# Designing a minibinder against ribosomal protein L27

The target, ribosomal protein L27 from Hexamitinae: MSIFKSNTVCLILQGRHAGKKCVVVEAHDNLVTVVGIASFPRVIRTNMNQKQAERRSKLATFIKVYHAIHLMPTRYSHKQAFSAAVNSKSLKEANLKKAALATVQTKLQEEYIQGSDSWLFKKLPF

The starting design, a 68-residue helical minibinder: GITKRDRRNYRELKIQLAIWKVAKEMGQPEKFIKMQKRKIRRLIRILEKRGIKKYDKYIEEVEKSINN

Backbone model:
Amino acid sequence: MSIFKSNTVCLILQGRHAGKKCVVVEAHDNLVTVVGIASFPRVIRTNMNQKQAERRSKLATFIKVYHAIHLMPTRYSHKQAFSAAVNSKSLKEANLKKAALATVQTKLQEEYIQGSDSWLFKKLPF
Amino acid sequence: GITKRDRRNYRELKIQLAIWKVAKEMGQPEKFIKMQKRKIRRLIRILEKRGIKKYDKYIEEVEKSINN
């Protein structure tokens, strides 16, 4: 298997994150581990406290395993690999998963702030 | 007025349109593209029955896109 090469950018077809973009970390059989963008930074309102403003200024990311039928692979790829931080072992243990989530968020946030032209960061026109 | 379900259906329409457009760009199987188009048409029908003027312009744009 196949069409879910590491770093392939995919569109999620089902579930809570339907319509959102993700990057393949690894695929085994019909299960595909991805890192994705749940939401982009939002506009800061004048009546927000510092904690609310900080949260809204950050890219929200996630790590999840999808069945292959729930992902649409694209011809686009993403340069940053996440295989060092994210694997099946790190997702089974809560402390390891929390550390992996933090690493993914930090790395994706840094790329986004630096102005990466990756298709992963392109908002869909809707 | 506009219900929670109306807002959910409107958001779903946007999502399904995006999926359909990307599927066409990526050359996905015709069966999958037709399935996505049917989902979009069903959502349009549901929203049109609701008669929400706020959504009319976007629905018209979507209909134009999928019927090309």

The site combined strand residues of the target, including Leu11 and Met72, with loops carrying Leu13 to Ala18, Thr74 to Tyr76, and Trp119 to Phe126. The binder met this largely nonpolar surface mainly through helix 1, helped by the following loop and helix 2. Every structure here, and every gain, loss or tie in binding, is a computational estimate rather than a measurement.

Each mutant was built on the best design so far, called the parent sequence.

## Position 26 and the target's Thr74 loop

In terms of predicted binding, Met26→Ala was a large step backward from the parent sequence. The binder's Met26, in helix 1, had lain against the target's Thr74 and Arg75. With alanine, the complex could not be modelled reliably, perhaps because a methyl group reached too little of that loop.

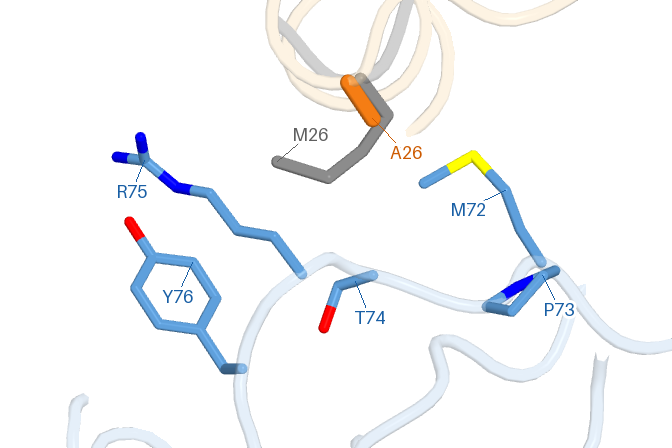
Met26→Ala near target residues Met72 to Tyr76, with the old side chain gray, the new one orange and the target's residues blue. In every panel, a dashed line is a polar contact in that particular model; the text goes by what most predictions agree on, which may be fewer bonds.

The Met26→Val mutant was expected to bind less tightly than the parent sequence. Valine still touched the target's Thr74 but missed Arg75, and the binder's Ala23 lost contact with the target's Met72. A short, branched hydrocarbon apparently replaced only part of methionine's long, flexible chain.

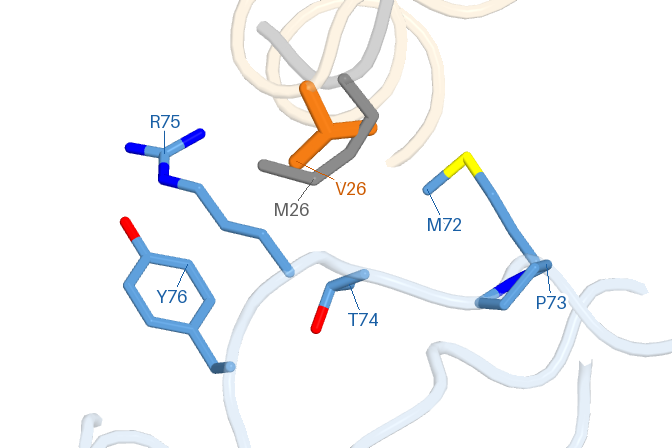
Met26→Val beside the target's Thr74, Arg75 and Tyr76.

For Met26→Lys, predicted affinity was far lower than for the parent sequence. No dependable binding arrangement emerged. Lysine has the length, but it would bring a positive charge close to the target's Arg75. Together, these substitutions suggested a need for both reach and nonpolar character.

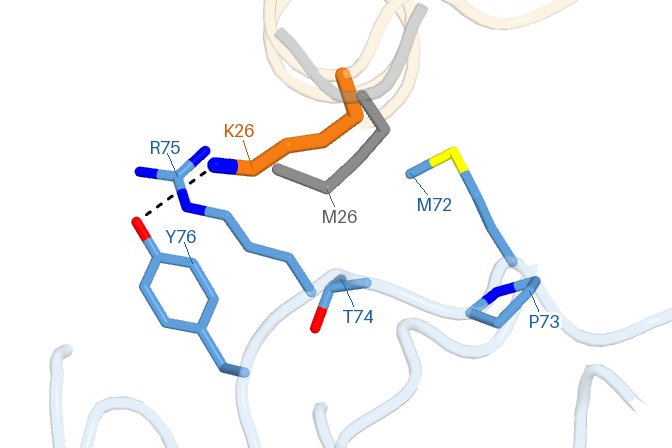
Met26→Lys with target residues Met72 to Tyr76.

## Along the face of helix 1

Ile19→Asn was predicted to be highly unfavorable for binding. The binder's Ile19 had rested on the target's Leu11 and Leu13, and the mutant had no clear docking position. Leucine side chains offer an amide no hydrogen-bond partners, so burying asparagine there was probably costly.

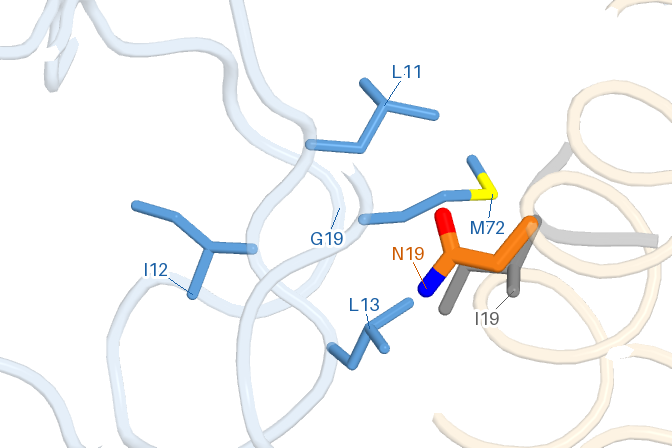
Ile19→Asn near the target's Leu11, Leu13 and Met72.

Ile15→Met/Glu25→Leu was a major setback for modelled binding. In the parent sequence, Ile15 touched the target's Ala18, while Glu25 lay against the target's Arg75, formed a salt bridge with it and hydrogen-bonded to the target's Tyr76. Leucine can make neither polar interaction, and methionine changes the shape at position 15. With the mutant's placement uncertain, neither mutation could be singled out.

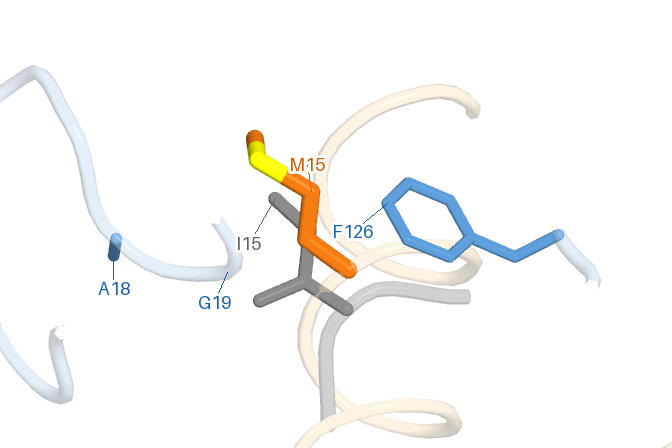
Ile15→Met beside the target's Ala18, Gly19 and Phe126.

The Ala18→Arg/Val22→Gln mutant was expected to bind much more weakly than the parent sequence. The binder's Ala18 had sat against the target's Leu124 and Phe126, and its Val22 against the target's Leu11 and Met72. No convincing complex was found. Both mutations put larger, polar groups onto greasy surfaces, and either could have been responsible.

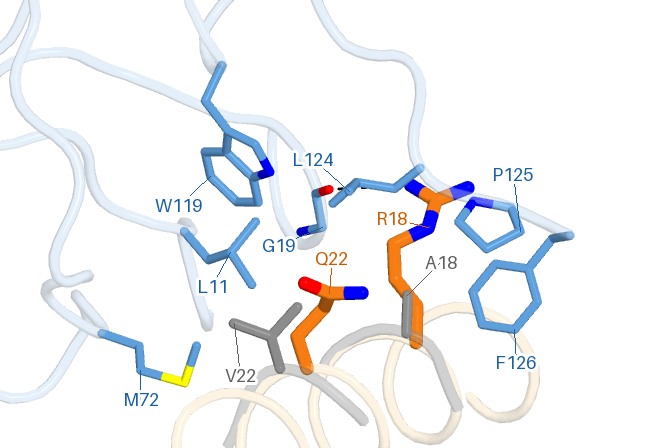
Ala18→Arg/Val22→Gln among target residues including Leu11, Met72, Leu124 and Phe126.

With Ala23→Tyr, computed affinity fell far below that of the parent sequence. The binder's small Ala23 had touched the target's Met72, whereas the tyrosine mutant could not be placed with confidence. A broad, rigid ring may have been hard to fit there.

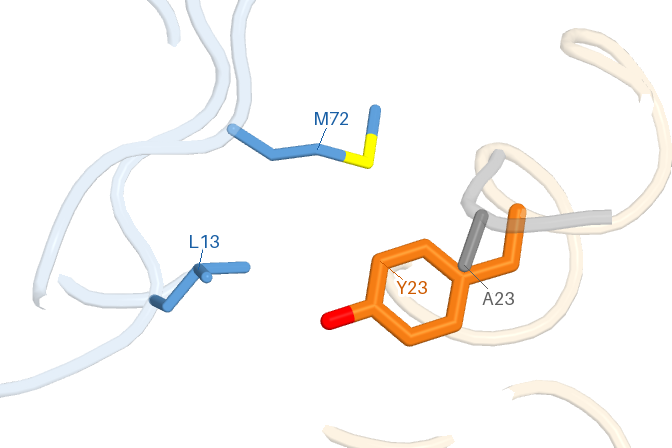
Ala23→Tyr next to the target's Leu13 and Met72.

## Around the target's Met72 and Leu11

Gln28→Ile was neutral for predicted binding. In the binder's loop, isoleucine leaned on the target's Met72 just as glutamine had. The binder's Ile19 traded the target's Leu11 for Gly19, and its Glu25 lost the bonds to the target's Arg75 and Tyr76. Those polar links therefore seemed dispensable, and Gln28 was retained.

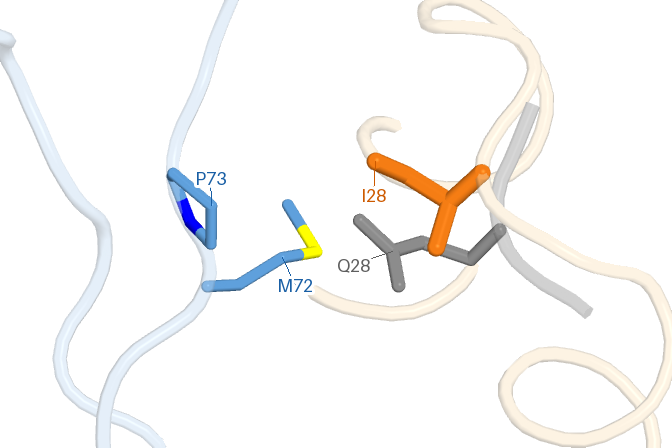
Gln28→Ile beside the target's Met72 and Pro73.

In terms of predicted binding, Val22→Ile/Ala23→Pro fell well behind the parent sequence. Both original binder residues had touched the target's Met72, with Val22 also reaching Leu11, and the mutant yielded no trustworthy complex. Proline lacks the backbone NH that a helix needs and may have distorted helix 1, although isoleucine's extra bulk could also have mattered.

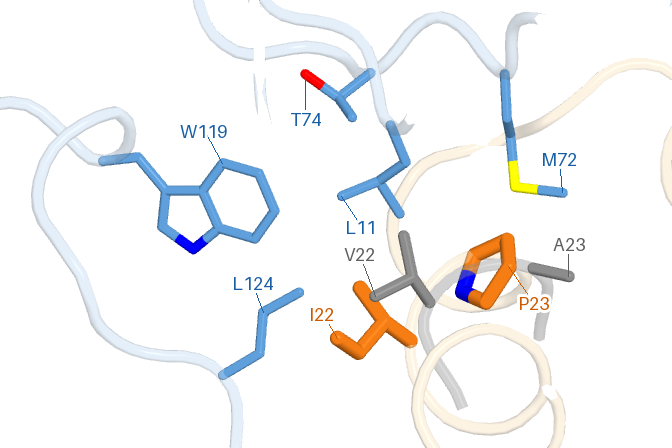
Val22→Ile/Ala23→Pro near the target's Leu11, Met72 and Leu124.

The Ile19→Thr mutant was expected to hold the target less tightly than the parent sequence. Threonine kept the target's Leu11 but lost Leu13. The binder's Gln28 gained a hydrogen bond to the backbone of the target's Pro73, while its Ala23 and Glu25 lost their Met72 contact and polar links, respectively. Threonine retains isoleucine's branching and a methyl group, which may explain why it fared better than asparagine.

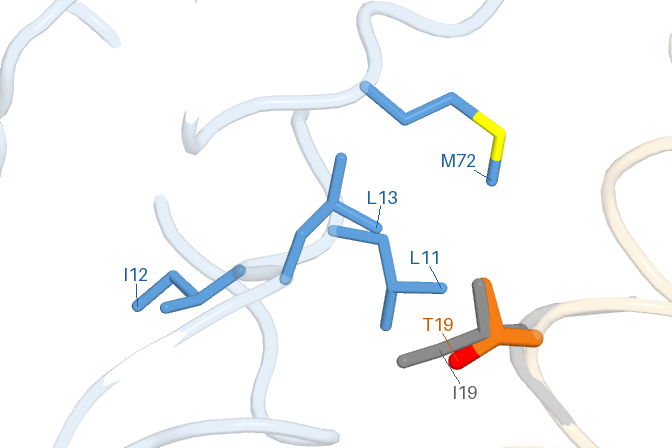
Ile19→Thr with the target's Leu11, Ile12, Leu13 and Met72.

## The outer surface and the Leu13–Met72 patch

For Leu17→His/Lys57→Glu, predicted affinity was higher than for the parent sequence. Neither position, in helices 1 and 3 respectively, made lasting target contact before or after. Elsewhere, the binder's Gln16 gained a hydrogen bond to the target's Leu13 backbone, Ile19 reached the target's Gly19, and Met26 reached its Trp119. The binder's Ala23 loosened from Met72, and its Glu25 lost the bonds to Arg75 and Tyr76.

The effect was presumably indirect, and the contacts did not reveal its cause or which mutation mattered. Both were carried forward into the new parent sequence.

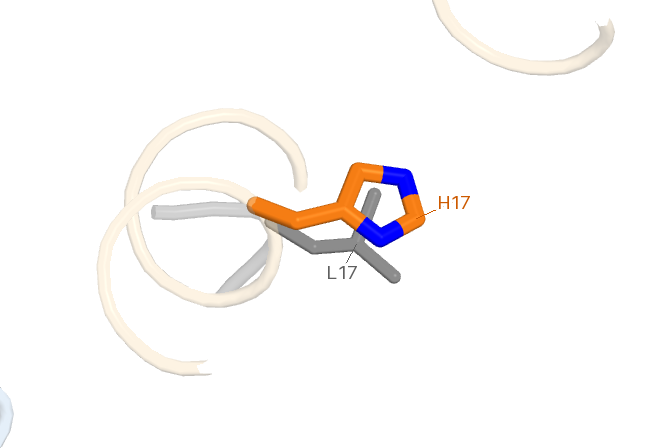
Leu17→His, with no target residue close enough to be drawn.

Ile15→Lys/Ala23→Phe was computed to be strongly unfavorable for binding. The binder's Ile15 had by now settled against the target's Ala18 and Phe126, while Ala23 only grazed the target's Met72. The mutant gave no reliable bound structure. A charge on the nonpolar patch or another ring at position 23 could each have been the cause.

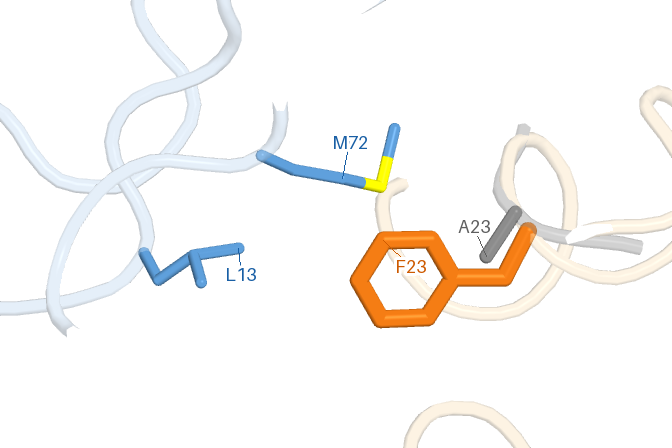
Ala23→Phe near the target's Leu13 and Met72, with the mutant laid onto the earlier design's pose.

In terms of predicted binding, Phe32→Leu was an improvement over the parent sequence. Phenylalanine in helix 2 had touched the target's Leu13 and Met72, and leucine kept only Met72. The binder's Val22 lost the target's Trp119, but its Lys39 gained hydrogen bonds to the target's Gln14 and Leu13 backbone. The smaller side chain may have let helix 2 settle toward that loop. This mutant became the parent sequence.

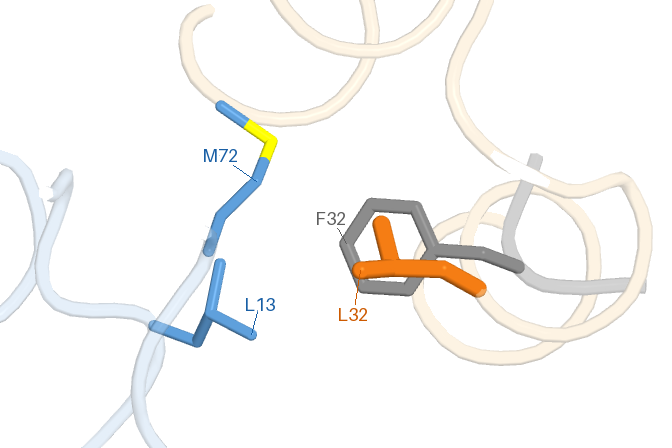
Phe32→Leu beside the target's Leu13 and Met72.

The Arg11→His/Ala23→Met mutant was expected to bind about as well as the parent sequence. Histidine rested on the target's Phe126 and methionine on its Met72, where the old residues had barely reached, and the binder's Ala18 gained the target's Leu124. However, the binder's Val22 and Leu32 lost Met72, and its Gln28 lost a hydrogen bond to the target's Pro73 backbone. Flexible methionine seemed to fit at position 23 by displacing its neighbors' contacts. Neither mutation was kept.

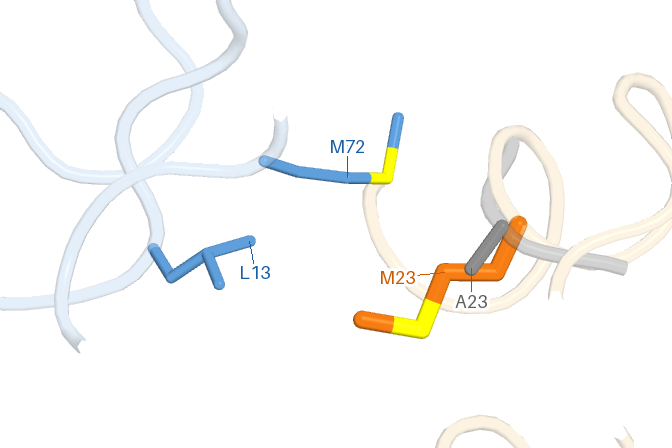
Ala23→Met beside the target's Leu13 and Met72.

## The target's Leu13 loop and its surroundings

For Gln16→Lys/Ile19→Thr, computed affinity was far below that of the parent sequence. The binder's Gln16 had hydrogen-bonded to the target's Leu13 backbone, and Ile19 had covered the target's Leu11, Leu13 and Gly19. The mutant's position on the target was unresolved. Threonine alone had hurt an earlier parent, and replacing the glutamine may have compounded the loss.

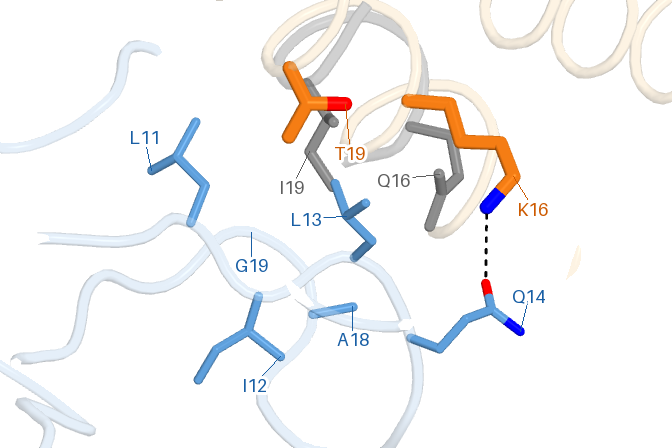
Gln16→Lys/Ile19→Thr near the target's Leu11, Leu13, Gln14 and Gly19.

Glu12→Pro/Leu32→Ile was predicted to be very unfavorable for binding. The binder's Glu12 had brushed the target's Ala18 and its Leu32 had touched Met72, but neither replacement held a steady contact. Both binder hydrogen bonds to the target's Leu13 backbone disappeared, as did Met26's contact with the target's Trp119. New contacts with the target's Phe126, Met72 and Arg75 did not compensate. Proline may have disturbed helix 1, or isoleucine's branching near the backbone may have suited helix 2 poorly.

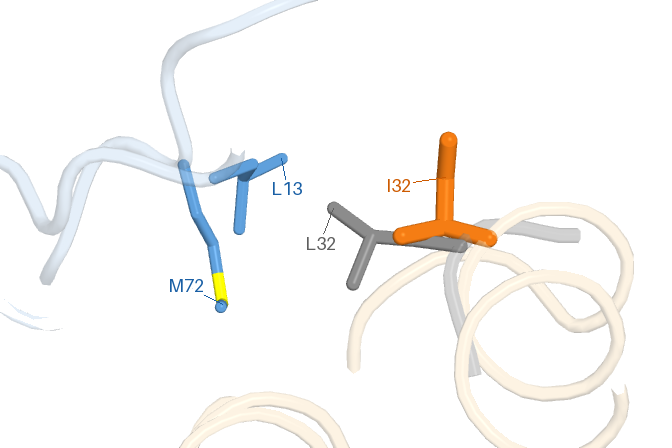
Leu32→Ile with the target's Leu13 and Met72.

In terms of modelled binding, Ile15→Leu/Val22→Met was a step backward from the parent sequence. Leucine kept the target's Ala18 and Phe126, while methionine kept Met72 and Leu124 but exchanged Leu11 for Phe126. The binder's Ala18 and Ile19 also gained Phe126, yet Ile19 lost the target's Leu13 and Gly19, and Met26 lost its Tyr76. Together, the mutations seemed to shift helix 1 toward Phe126 at the expense of more useful packing.

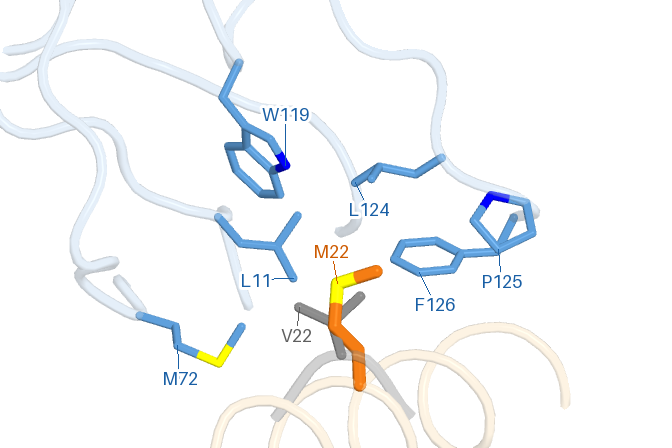
Val22→Met among the target's Leu11, Met72, Leu124 and Phe126.

The Gln36→Lys mutant was expected to bind less tightly than the parent sequence. Glutamine in helix 2 had only skimmed the target's Leu13, and lysine hydrogen-bonded to its backbone. However, the binder's Gln16 and Lys39 lost their bonds to that backbone, and Lys39 also released the target's Gln14. The binder's Ala18 and Val22 picked up the target's Leu124 and Trp119, respectively. The new lysine probably competed with existing partners for the loop and may have repelled Lys39.

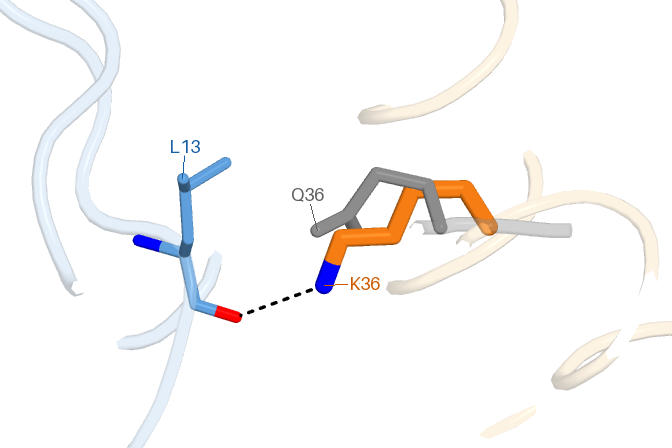
Gln36→Lys beside the target's Leu13.

## The interface as a whole

The best design carried Leu17→His/Phe32→Leu/Lys57→Glu. It was predicted to bind far better than the starting design, with a confidently modelled interface.

Its sequence: GITKRDRRNYRELKIQHAIWKVAKEMGQPEKLIKMQKRKIRRLIRILEKRGIKKYDEYIEEVEKSINN

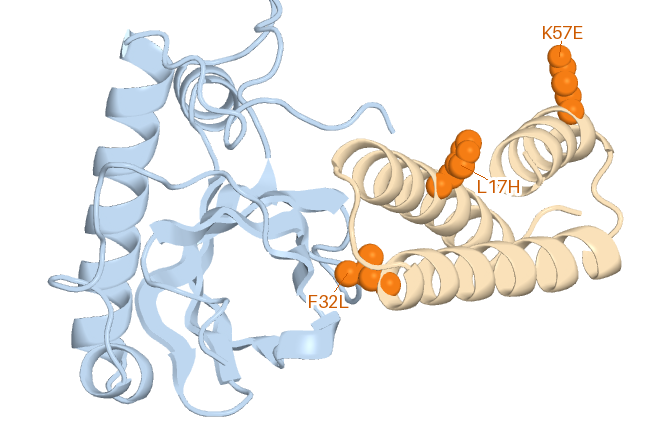
The final complex, with the target pale blue, the binder pale orange and side chains that differ from the start as orange spheres.

The predictions favored a nonpolar stripe along binder helix 1: Ile15 on the target's Ala18 and Phe126, Ile19 on Leu11, Leu13 and Gly19, Val22 on Leu11, Met72 and Leu124, and Met26 on Thr74, Tyr76 and Trp119. The evidence was clearest for a branched hydrophobic residue at 19 and a long, uncharged one at 26, since positions 15 and 22 changed only in double mutants.

Around that stripe, they favored leucine over phenylalanine at binder position 32, against the target's Met72. Polar side chains secured the rim, with the binder's Gln16 and Lys39 bonding to the target's Leu13 loop and Gln28 to its Pro73 backbone. The Glu25 salt bridge appeared optional, and the polar pair His17 and Glu57 helped without steady target contact.

The predictions argued against polar or shortened side chains at binder positions 19 and 26, aromatic rings at 23, lysine at 36 and, more tentatively, prolines in helix 1. A new contact was of little use when it displaced those already holding the target's Leu13 loop and Met72.